Substitutions in a minibinder against a MarR-family regulator

Our target is a DNA-binding transcriptional regulator of the MarR family, from Jiangella.

Target sequence: MNPPPDPLVAAIRTTIRLARLAQQVCDDGGLTLPQYRGLSILVDDRRRAHEIATYTSTSRPAIASLTSGLERMGLIERTTAETDRRGVYYTATEKGRQVVAEIDATMAAKFTKVLGENTALLHPLASDQIEAALDAQLAHDFGPE

Starting binder: GLDVEKYREQARKYMEEALEEAKDEREALRIFYDDLADLYIEIGRQADEQGIDATELINRLEDEFKAAARRFFKEEFDQ

This is the structural model for those sequences.
């Protein structure tokens, strides 16, 4: 008796394999996956340290190492918002923007080469609803008890 | 070396500020934890200037500050 695999479980296993492919591209481009993810949201807008930590699933203690690495490479810079007295903001430098663009292009090219016409199956993942659900899960992880 | 007592003073200041802003214990902890991220970055920067690896210190301070904040806010909001 050999029931077919659960289609959802099979899809999840495939996304894990795709994530490993993306991680390889980041590594070859000189960034860890968390560094790339943190840098990518700083291209869009300035962020506080805790926002970067939440988005990258990086612990509060580990955020110092992540930001220090990106600063040492000249990819991010600190700034202070004129209307906000609390905290320090980060944004991507021009070099940081270029590095993200290069990694993005390499990812797109690599996935297109590997998946061919099946690349189009990934387009529905670019979904505000999926992103909102993932953000809600991260917010639920606020502090242990 | 690194001036650990100065970091404790900053954390206590963050605790007092969070207490003033927050409506309840959960919100106070969230505000405080968000501010701690900024503190750890500053510790890391000072450590880099001295060629010190601050990873273990920051992890120990995180444990210390979380415990202190939970006790402090529980006491303040249980009154």
């Amino acid at each position: 008796m050999n029931p077919p695999p659960d289609p959802l479980v099979a899809a999840i296993r495939t996304t894990i394999r795709l994530a490993r492919l993306a991680q390889q591209v980041c590594d070859d481009g000189g960034l860890t996956l968390p560094q790339y993810r943190g840098l990518s949201i700083l291209v869009d807008d300035r962020r506080r340290a805790h926002e970067i930590a939440t988005y990258t699933s990086t612990s509060r203690p580990a955020i110092a190492s992540l930001t220090s690495g990106l600063e040492r490479m000249g990819l991010i810079e600190r700034t202070t918002a004129e209307t906000d007295r609390r905290g320090v903001y980060y944004t991507a430098t021009e070099k940081g923007r270029q590095v993200v663009a290069e990694i993005d292009a390499t990812m797109a090219a690599k996935f297109t080469k590997v998946l061919g016409e099946n690349t189009a199956l990934l387009h529905p993942l670019a979904s505000d609803q999926i992103e909102a659900a993932l953000d809600a899960q991260l917010a639920h992880d606020f502090g242990p008890e | 070396g690194l001036d650990v007592e100065k970091y404790r003073e900053q954390a206590r200041k963050y605790m007092e500020e969070a207490l003033e802003e927050a409506k309840d214990e959960r919100e106070a902890l969230r505000i405080f934890y968000d501010d701690l991220a900024d503190l750890y970055i500053e510790i890391g920067r000072q450590a880099d200037e001295q060629g010190i690896d601050a990873t273990e210190l920051i992890n120990r301070l995180e444990d210390e500050f979380k415990a202190a904040a939970r006790r402090f806010f529980k006491e303040e909001f249980d009154q």

Every structure and binding outcome here is a computational prediction, not a laboratory measurement.

Design 1. We begin with Asp34→Asn + Ile58→Leu, taking the starting binder as our reference. Asp34, on the binder's second helix, rests against the target's His50, and Ile58, on its third, against the target's Pro61. If these substitutions are made, binding is predicted to be better. Asn34 adds a hydrogen bond to His50, while Leu58 keeps the nonpolar proline contact. Either could be helping, and this design becomes the reference.

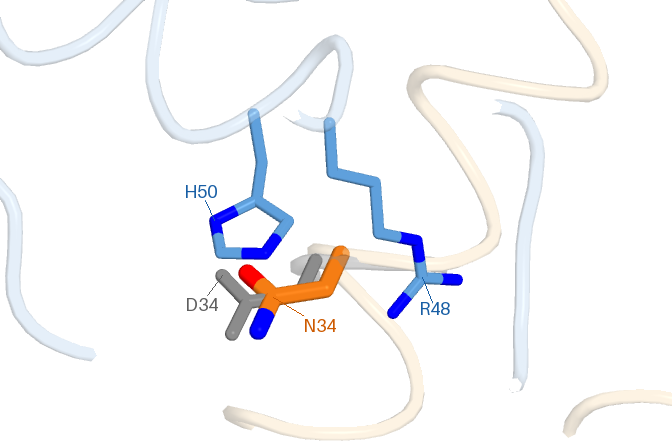
Asp34→Asn beside the target's Arg48 and His50, with the old side chain gray, the new one orange and target residues blue. Only one of the repeated predictions is pictured each time, with dashes for its possible hydrogen bonds; some don't hold up in repeat predictions, and the text doesn't count them.

Design 2. Next comes Asp38→Lys + Glu42→Asp + Arg70→Tyr. Asp38 forms a salt bridge with the target's Arg48, while Glu42 and Arg70 just graze its Arg78 and Glu145. This variant is predicted to perform far worse than the reference. The binder sits differently, and none of the new residues holds a steady contact. Reversing the charge that faces Arg48 is the likeliest cause.

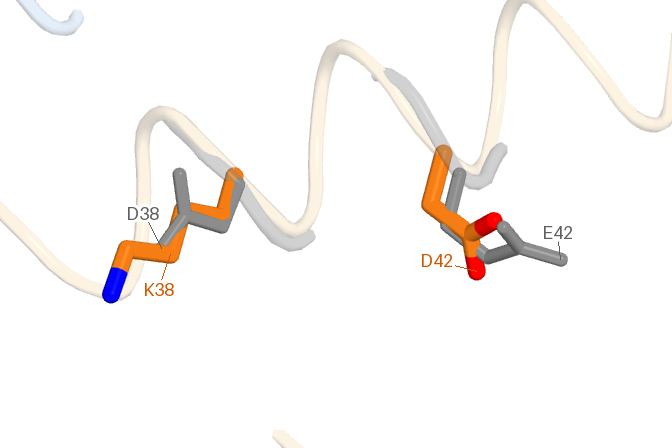
Asp38→Lys + Glu42→Asp, with the old binder laid onto the new pose and no target residue near enough to draw.

Design 3. Now consider Tyr40→Arg + Ile41→Leu, both on helix 2. Tyr40 lies against the target's Arg60 and Pro61, and Ile41 against its Ala49, Thr67 and Tyr90. In terms of predicted binding, this is a large step backward, and the binder cannot be placed reliably. Arg40 might repel Arg60, or leucine's different branching might fit poorly where isoleucine sits.

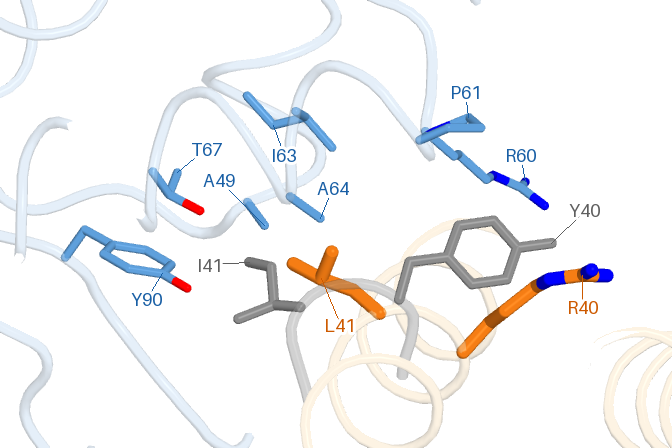
Tyr40→Arg + Ile41→Leu, with target residues including Ala49, Arg60, Pro61, Thr67 and Tyr90.

Design 4. Here we make Glu17→His + Arg30→Tyr + Asn34→Arg. Glu17, on helix 1, pairs with the target's Arg86, Arg30 touches its Pro144, and Asn34 hydrogen-bonds to its His50. The takeaway is that predicted binding deteriorates sharply. His17 hydrogen-bonds to Arg86 and Tyr30 to His50, but Arg34 brings positive charge close to the target's Arg48. The binder's Glu21 also loses its salt bridge to Arg86, and Leu58 leaves Pro61. The new hydrogen bonds probably cannot offset the poorer charge match.

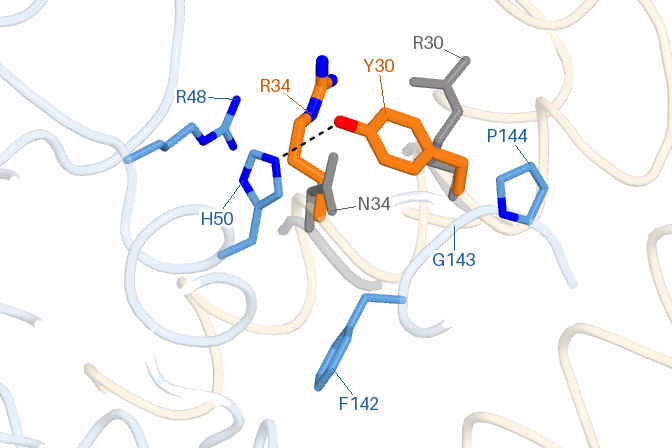
Asn34→Arg + Arg30→Tyr near the target's Arg48, His50, Gly143 and Pro144.

Design 5. We turn to Asn34→Ser + Glu62→Trp. Asn34 is the partner of the target's His50, while Glu62, on helix 3, touches its Pro61 and forms a salt bridge with its Arg60. With these substitutions, binding is likely to be much poorer, and no dependable pose emerges. Serine may be too short for His50, and tryptophan replaces a matching charge with a bulky ring.

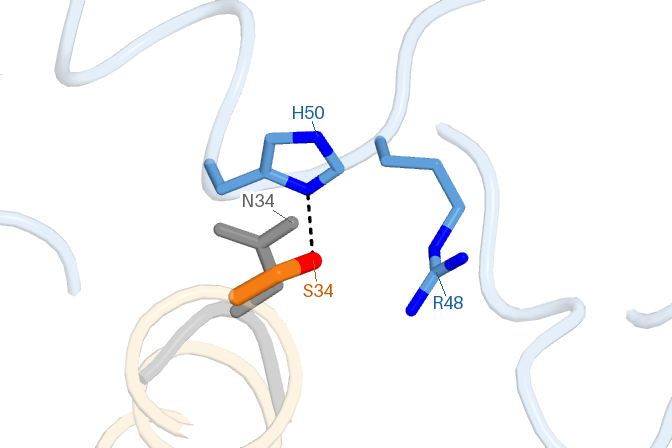
Asn34→Ser beside the target's Arg48 and His50.

Design 6. Take Arg26→Gln + Asn34→Asp. Arg26 leans on the target's Pro144 and pairs with its Glu145, while Asn34 hydrogen-bonds to its His50. In the prediction, this variant performs worse than the reference. Asp34 preserves the hydrogen bond, but Gln26 only brushes Pro144. The lost salt bridge is a plausible cost, although restoring the aspartate may also undo an earlier gain.

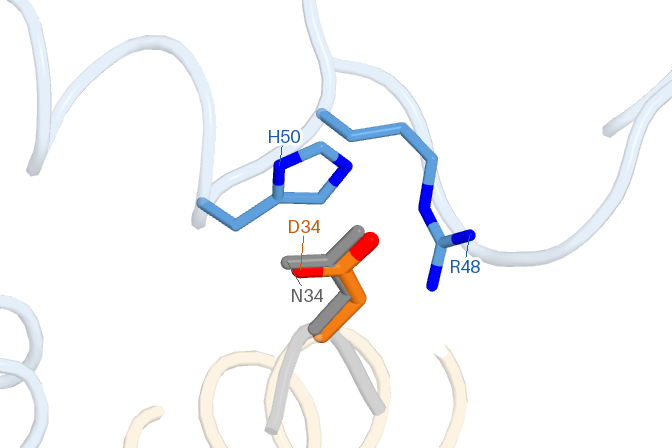
Asn34→Asp beside the target's Arg48 and His50.

Design 7. Our next pair is Leu36→Asp + Gly44→Met. These helix 2 residues make only glancing contact with the target's Arg60 and Ala64, respectively. For predicted binding, this is a major step backward, and the binder's position becomes uncertain. Glycine may mark a spot where the helices approach too closely for methionine, and aspartate is also poor at supporting a helix.

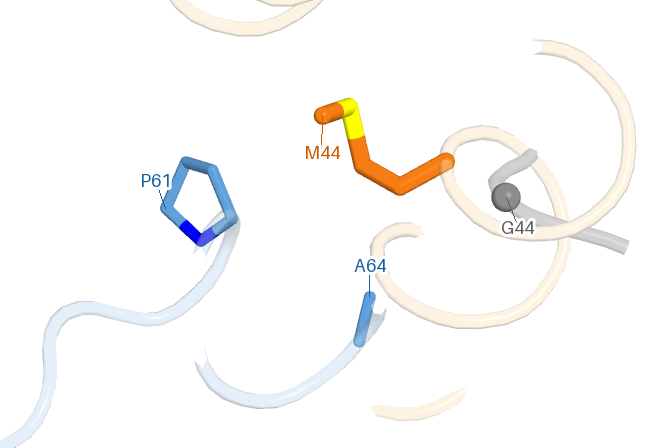
Gly44→Met near the target's Pro61 and Ala64.

Design 8. Now we try Glu21→Gln + Lys66→Ala + Arg70→Glu. Glu21 pairs with the target's Arg86, Lys66 sits near its like-charged Arg60, and Arg70 skims its Glu145. The takeaway is a steep drop in predicted binding. Gln21 hardly reaches Arg86, and the other two make no lasting contact. Losing the salt bridge may outweigh any relief from removing the lysine.

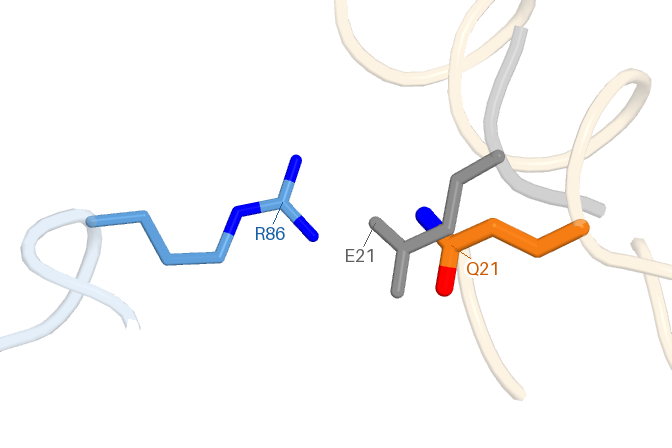
Glu21→Gln beside the target's Arg86.

Design 9. We come to Arg26→Ala + Asp38→Ser. Arg26 engages the target's Pro144 and Glu145, and Asp38 its Arg48. If both substitutions are made, binding is expected to be much poorer. The complex has no well-defined arrangement, perhaps because two small, neutral side chains remove two salt bridges at once.

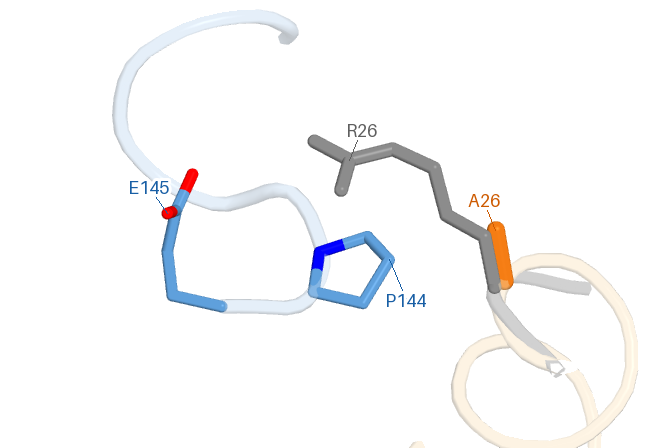
Arg26→Ala near the target's Pro144 and Glu145, with the variant laid onto the earlier design's pose.

Design 10. Next is Tyr40→Phe + Glu62→Tyr. Both original residues lie against the target's Arg60 and Pro61, with Glu62 supplying a salt bridge. This variant is computed to perform far worse than the reference. Both new rings keep those neighbors, and Asn34 gains a hydrogen bond to Arg60, but the salt bridge disappears. The binder's Tyr33 also leaves Arg60, and its Ile41 leaves the target's Thr67. As with tryptophan earlier, an aromatic at 62 seems a poor exchange for the acid.

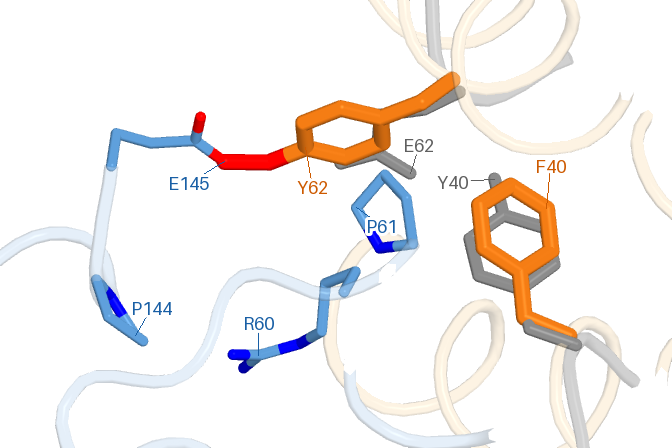
Tyr40→Phe + Glu62→Tyr with the target's Arg60, Pro61, Pro144 and Glu145.

Design 11. Consider Leu36→Gln + Ile41→Ala + Glu42→Asp. Leu36 and Glu42 graze the target's Arg60 and Arg78, while Ile41 rests on its Ala49, Thr67 and Tyr90. In terms of predicted binding, this is an improvement, and it becomes our reference. Gln36 and Asp42 make no steady contact, and Ala41 only lightly touches the isoleucine's partners. However, the binder's Ala37 now meets Arg60, and its Asp38 hydrogen-bonds to the target's Ala49 backbone. Hydrogen bonds to the target's His50 and Ser68, from Asn34 and Asp48, are lost. The smaller residue at 41 may let helix 2 settle better, though we cannot separate the substitutions.

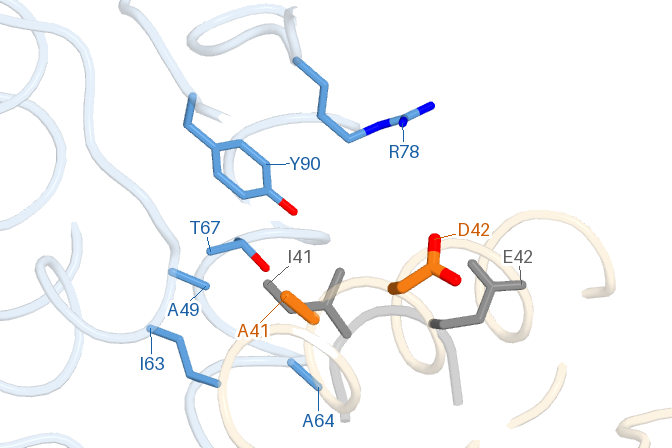
Ile41→Ala + Glu42→Asp with target residues including Ala49, Thr67, Arg78 and Tyr90.

Design 12. We now make Tyr40→Leu + Asp48→Ala. Tyr40 covers the target's Arg60 and Pro61, and the binder's Asp48 pairs with the target's Arg72. The takeaway is that predicted binding deteriorates badly. Leu40 keeps both neighbors, but Ala48 loses touch with the target, and the salt bridges from the binder's Glu17 and Glu62 also go. The missing acid or the missing ring may unsettle the wider interface.

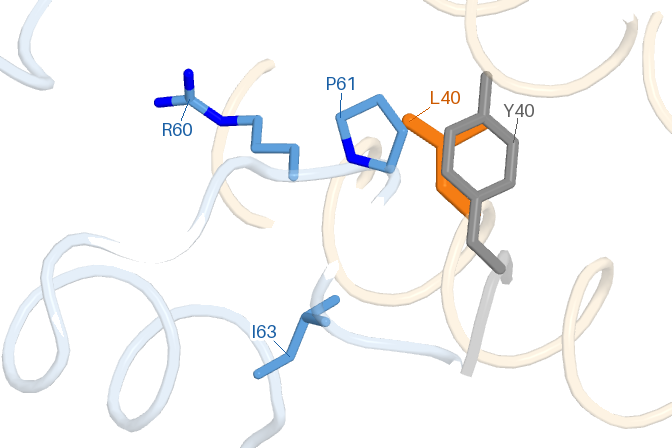
Tyr40→Leu beside the target's Arg60, Pro61 and Ile63.

Design 13. Here is Ala41→Leu + Lys66→Glu. Ala41 lightly touches the target's Ala49, Ile63, Ala64, Thr67 and Tyr90, and Lys66 lies near its Arg60. With this pair, binding is likely to be far poorer, and the predicted placement is unreliable. On charge alone, glutamate should suit Arg60, so leucine crowding is one suspect. Yet both designs replacing Lys66 fare badly, so the lysine may have a role its contacts do not reveal.

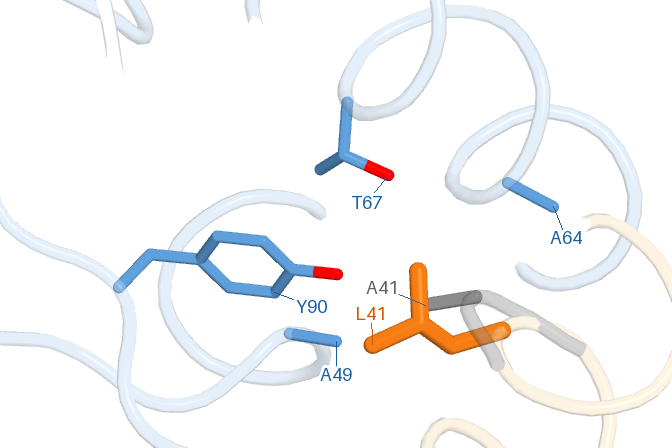
Ala41→Leu among the target's Ala49, Ala64, Thr67 and Tyr90.

Design 14. We move to Ala37→Ser + Asp48→Glu + Glu62→Asp. Ala37 touches the target's His50 and Arg60, while Asp48 and Glu62 pair with its Arg72 and Arg60. This variant is predicted to perform worse than the reference. Glu48 keeps its salt bridge, but Ser37 and Asp62 both lose Arg60, and the binder's Arg26 leaves the target's Pro144. Aspartate may be too short at 62, suggesting that reach matters as well as charge.

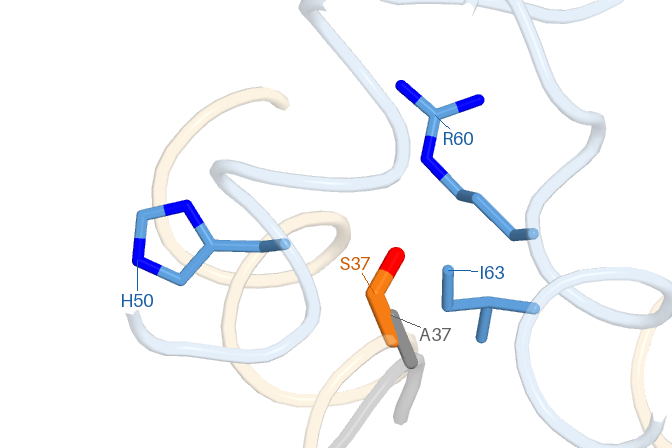
Ala37→Ser near the target's His50, Arg60 and Ile63.

Design 15. Now take Asn34→Asp + Tyr40→Phe + Ala41→Leu. Asn34 meets the target's His50, Tyr40 its Arg60 and Pro61, and Ala41 the patch around its Thr67. In predicted binding, this is a large step backward, with no trustworthy pose. Every design carrying Leu41 ends this way, which points to a poor fit, although it never appears alone.

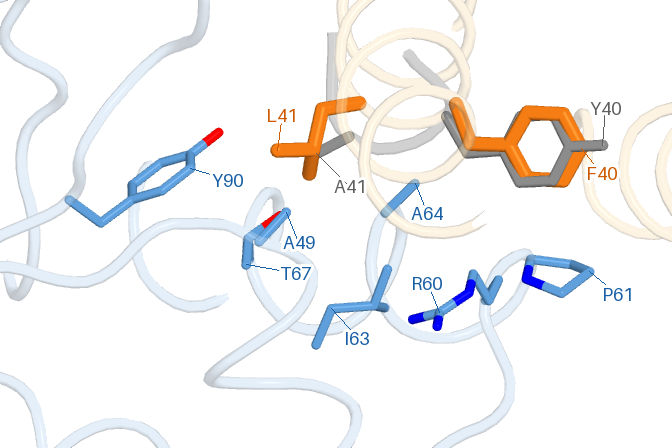
Tyr40→Phe + Ala41→Leu with target residues including Ala49, Arg60, Pro61, Thr67 and Tyr90.

Design 16. Next we have Arg26→Tyr + Leu58→Arg. Each original residue rests on a target proline, Pro144 and Pro61 respectively. The takeaway is that predicted binding falls sharply, and the binder finds no convincing position. Arg58 puts a long, charged side chain at a nonpolar contact, which probably hurts, though losing Arg26 may contribute.

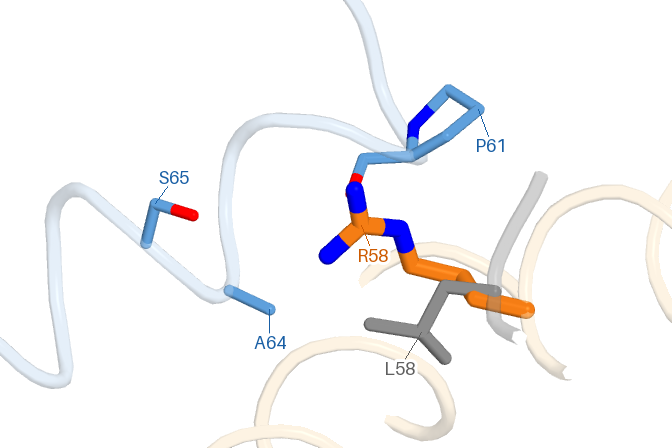
Leu58→Arg near the target's Pro61, Ala64 and Ser65.

Design 17. Consider Asp35→Glu + Asp38→Glu + Gly44→Glu. Asp35 pairs with the target's Arg48 and Arg86. Asp38 also pairs with Arg48, and hydrogen-bonds to the target's His50 side chain and its backbone at Ala49 and His50. Gly44 skims its Ala64 and Ser68. If these substitutions are made, binding is expected to be much poorer, and the pose is left in doubt. Longer acids may overshoot that network, and Glu44, like methionine before it, may not fit.

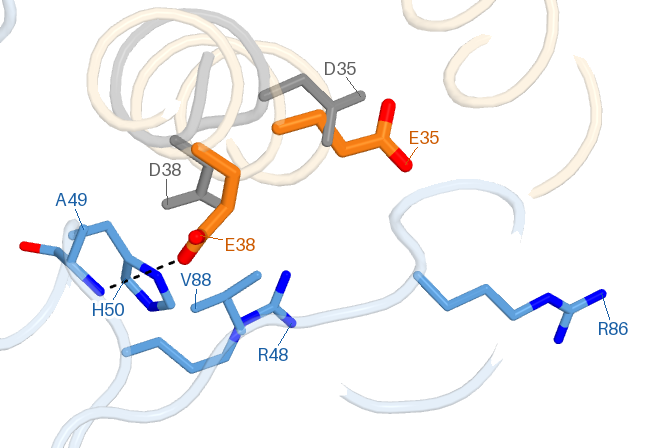
Asp35→Glu + Asp38→Glu with target residues including Arg48, Ala49, His50 and Arg86.

Design 18. Now we try Tyr40→Phe + Arg45→Phe. Tyr40 lies on the target's Arg60 and Pro61, while Arg45 presses against its like-charged Arg78. This variant is predicted to perform better than the reference, and we keep it. Both rings retain those neighbors, and Gln36 now reaches Arg60, though Asp35 loses its salt bridge to the target's Arg48. Phe45 plausibly replaces repulsion with a favorable contact between a ring and a positive charge. Phe40 also appears in two poor designs, so its own contribution is unclear.

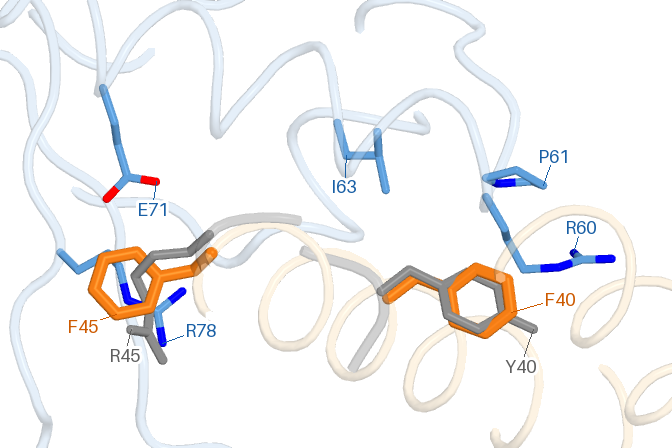
Tyr40→Phe + Arg45→Phe with target residues including Arg60, Pro61, Glu71 and Arg78.

Design 18 is our best overall, with a confidently modelled interface and far better predicted binding than the start. It carries Asp34→Asn + Leu36→Gln + Tyr40→Phe + Ile41→Ala + Glu42→Asp + Arg45→Phe + Ile58→Leu.

Final binder: GLDVEKYREQARKYMEEALEEAKDEREALRIFYNDQADLFADIGFQADEQGIDATELLNRLEDEFKAAARRFFKEEFDQ

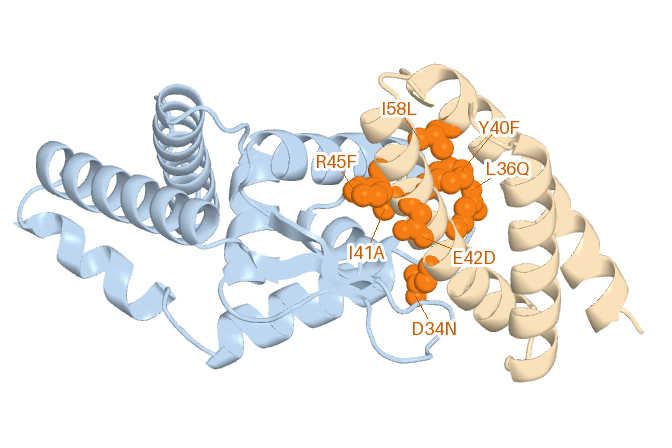
The final complex, with the target pale blue, the binder pale orange and side chains that differ from the start as orange spheres.

So what does this target want? Substitutions always come in groups here, so each preference is an inference. The predictions favor a binder whose second helix carries most of the interface, with acids facing the target's many arginines. The binder's Asp38 pairs with Arg48 and hydrogen-bonds around His50, Glu62 pairs with Arg60, and Asp48 with Arg72. Its Glu17 reaches Arg85 and Arg86, and Asp42 now meets Arg78. At 38 and 62, side-chain length appears to matter too.

Between these charges, the predictions favor Asn34 against the target's His50, an aromatic at 40 over its Arg60 and Pro61, Phe45 against its Arg78, and a nonpolar residue such as Leu58 on Pro61. Small residues suit the close approaches, with alanine at 37 and 41 and glycine at 44. They argue against positive charge at 34, 38, 40 or 58, leucine at 41, long side chains at 44, and giving up the binder's salt bridges for neutral side chains.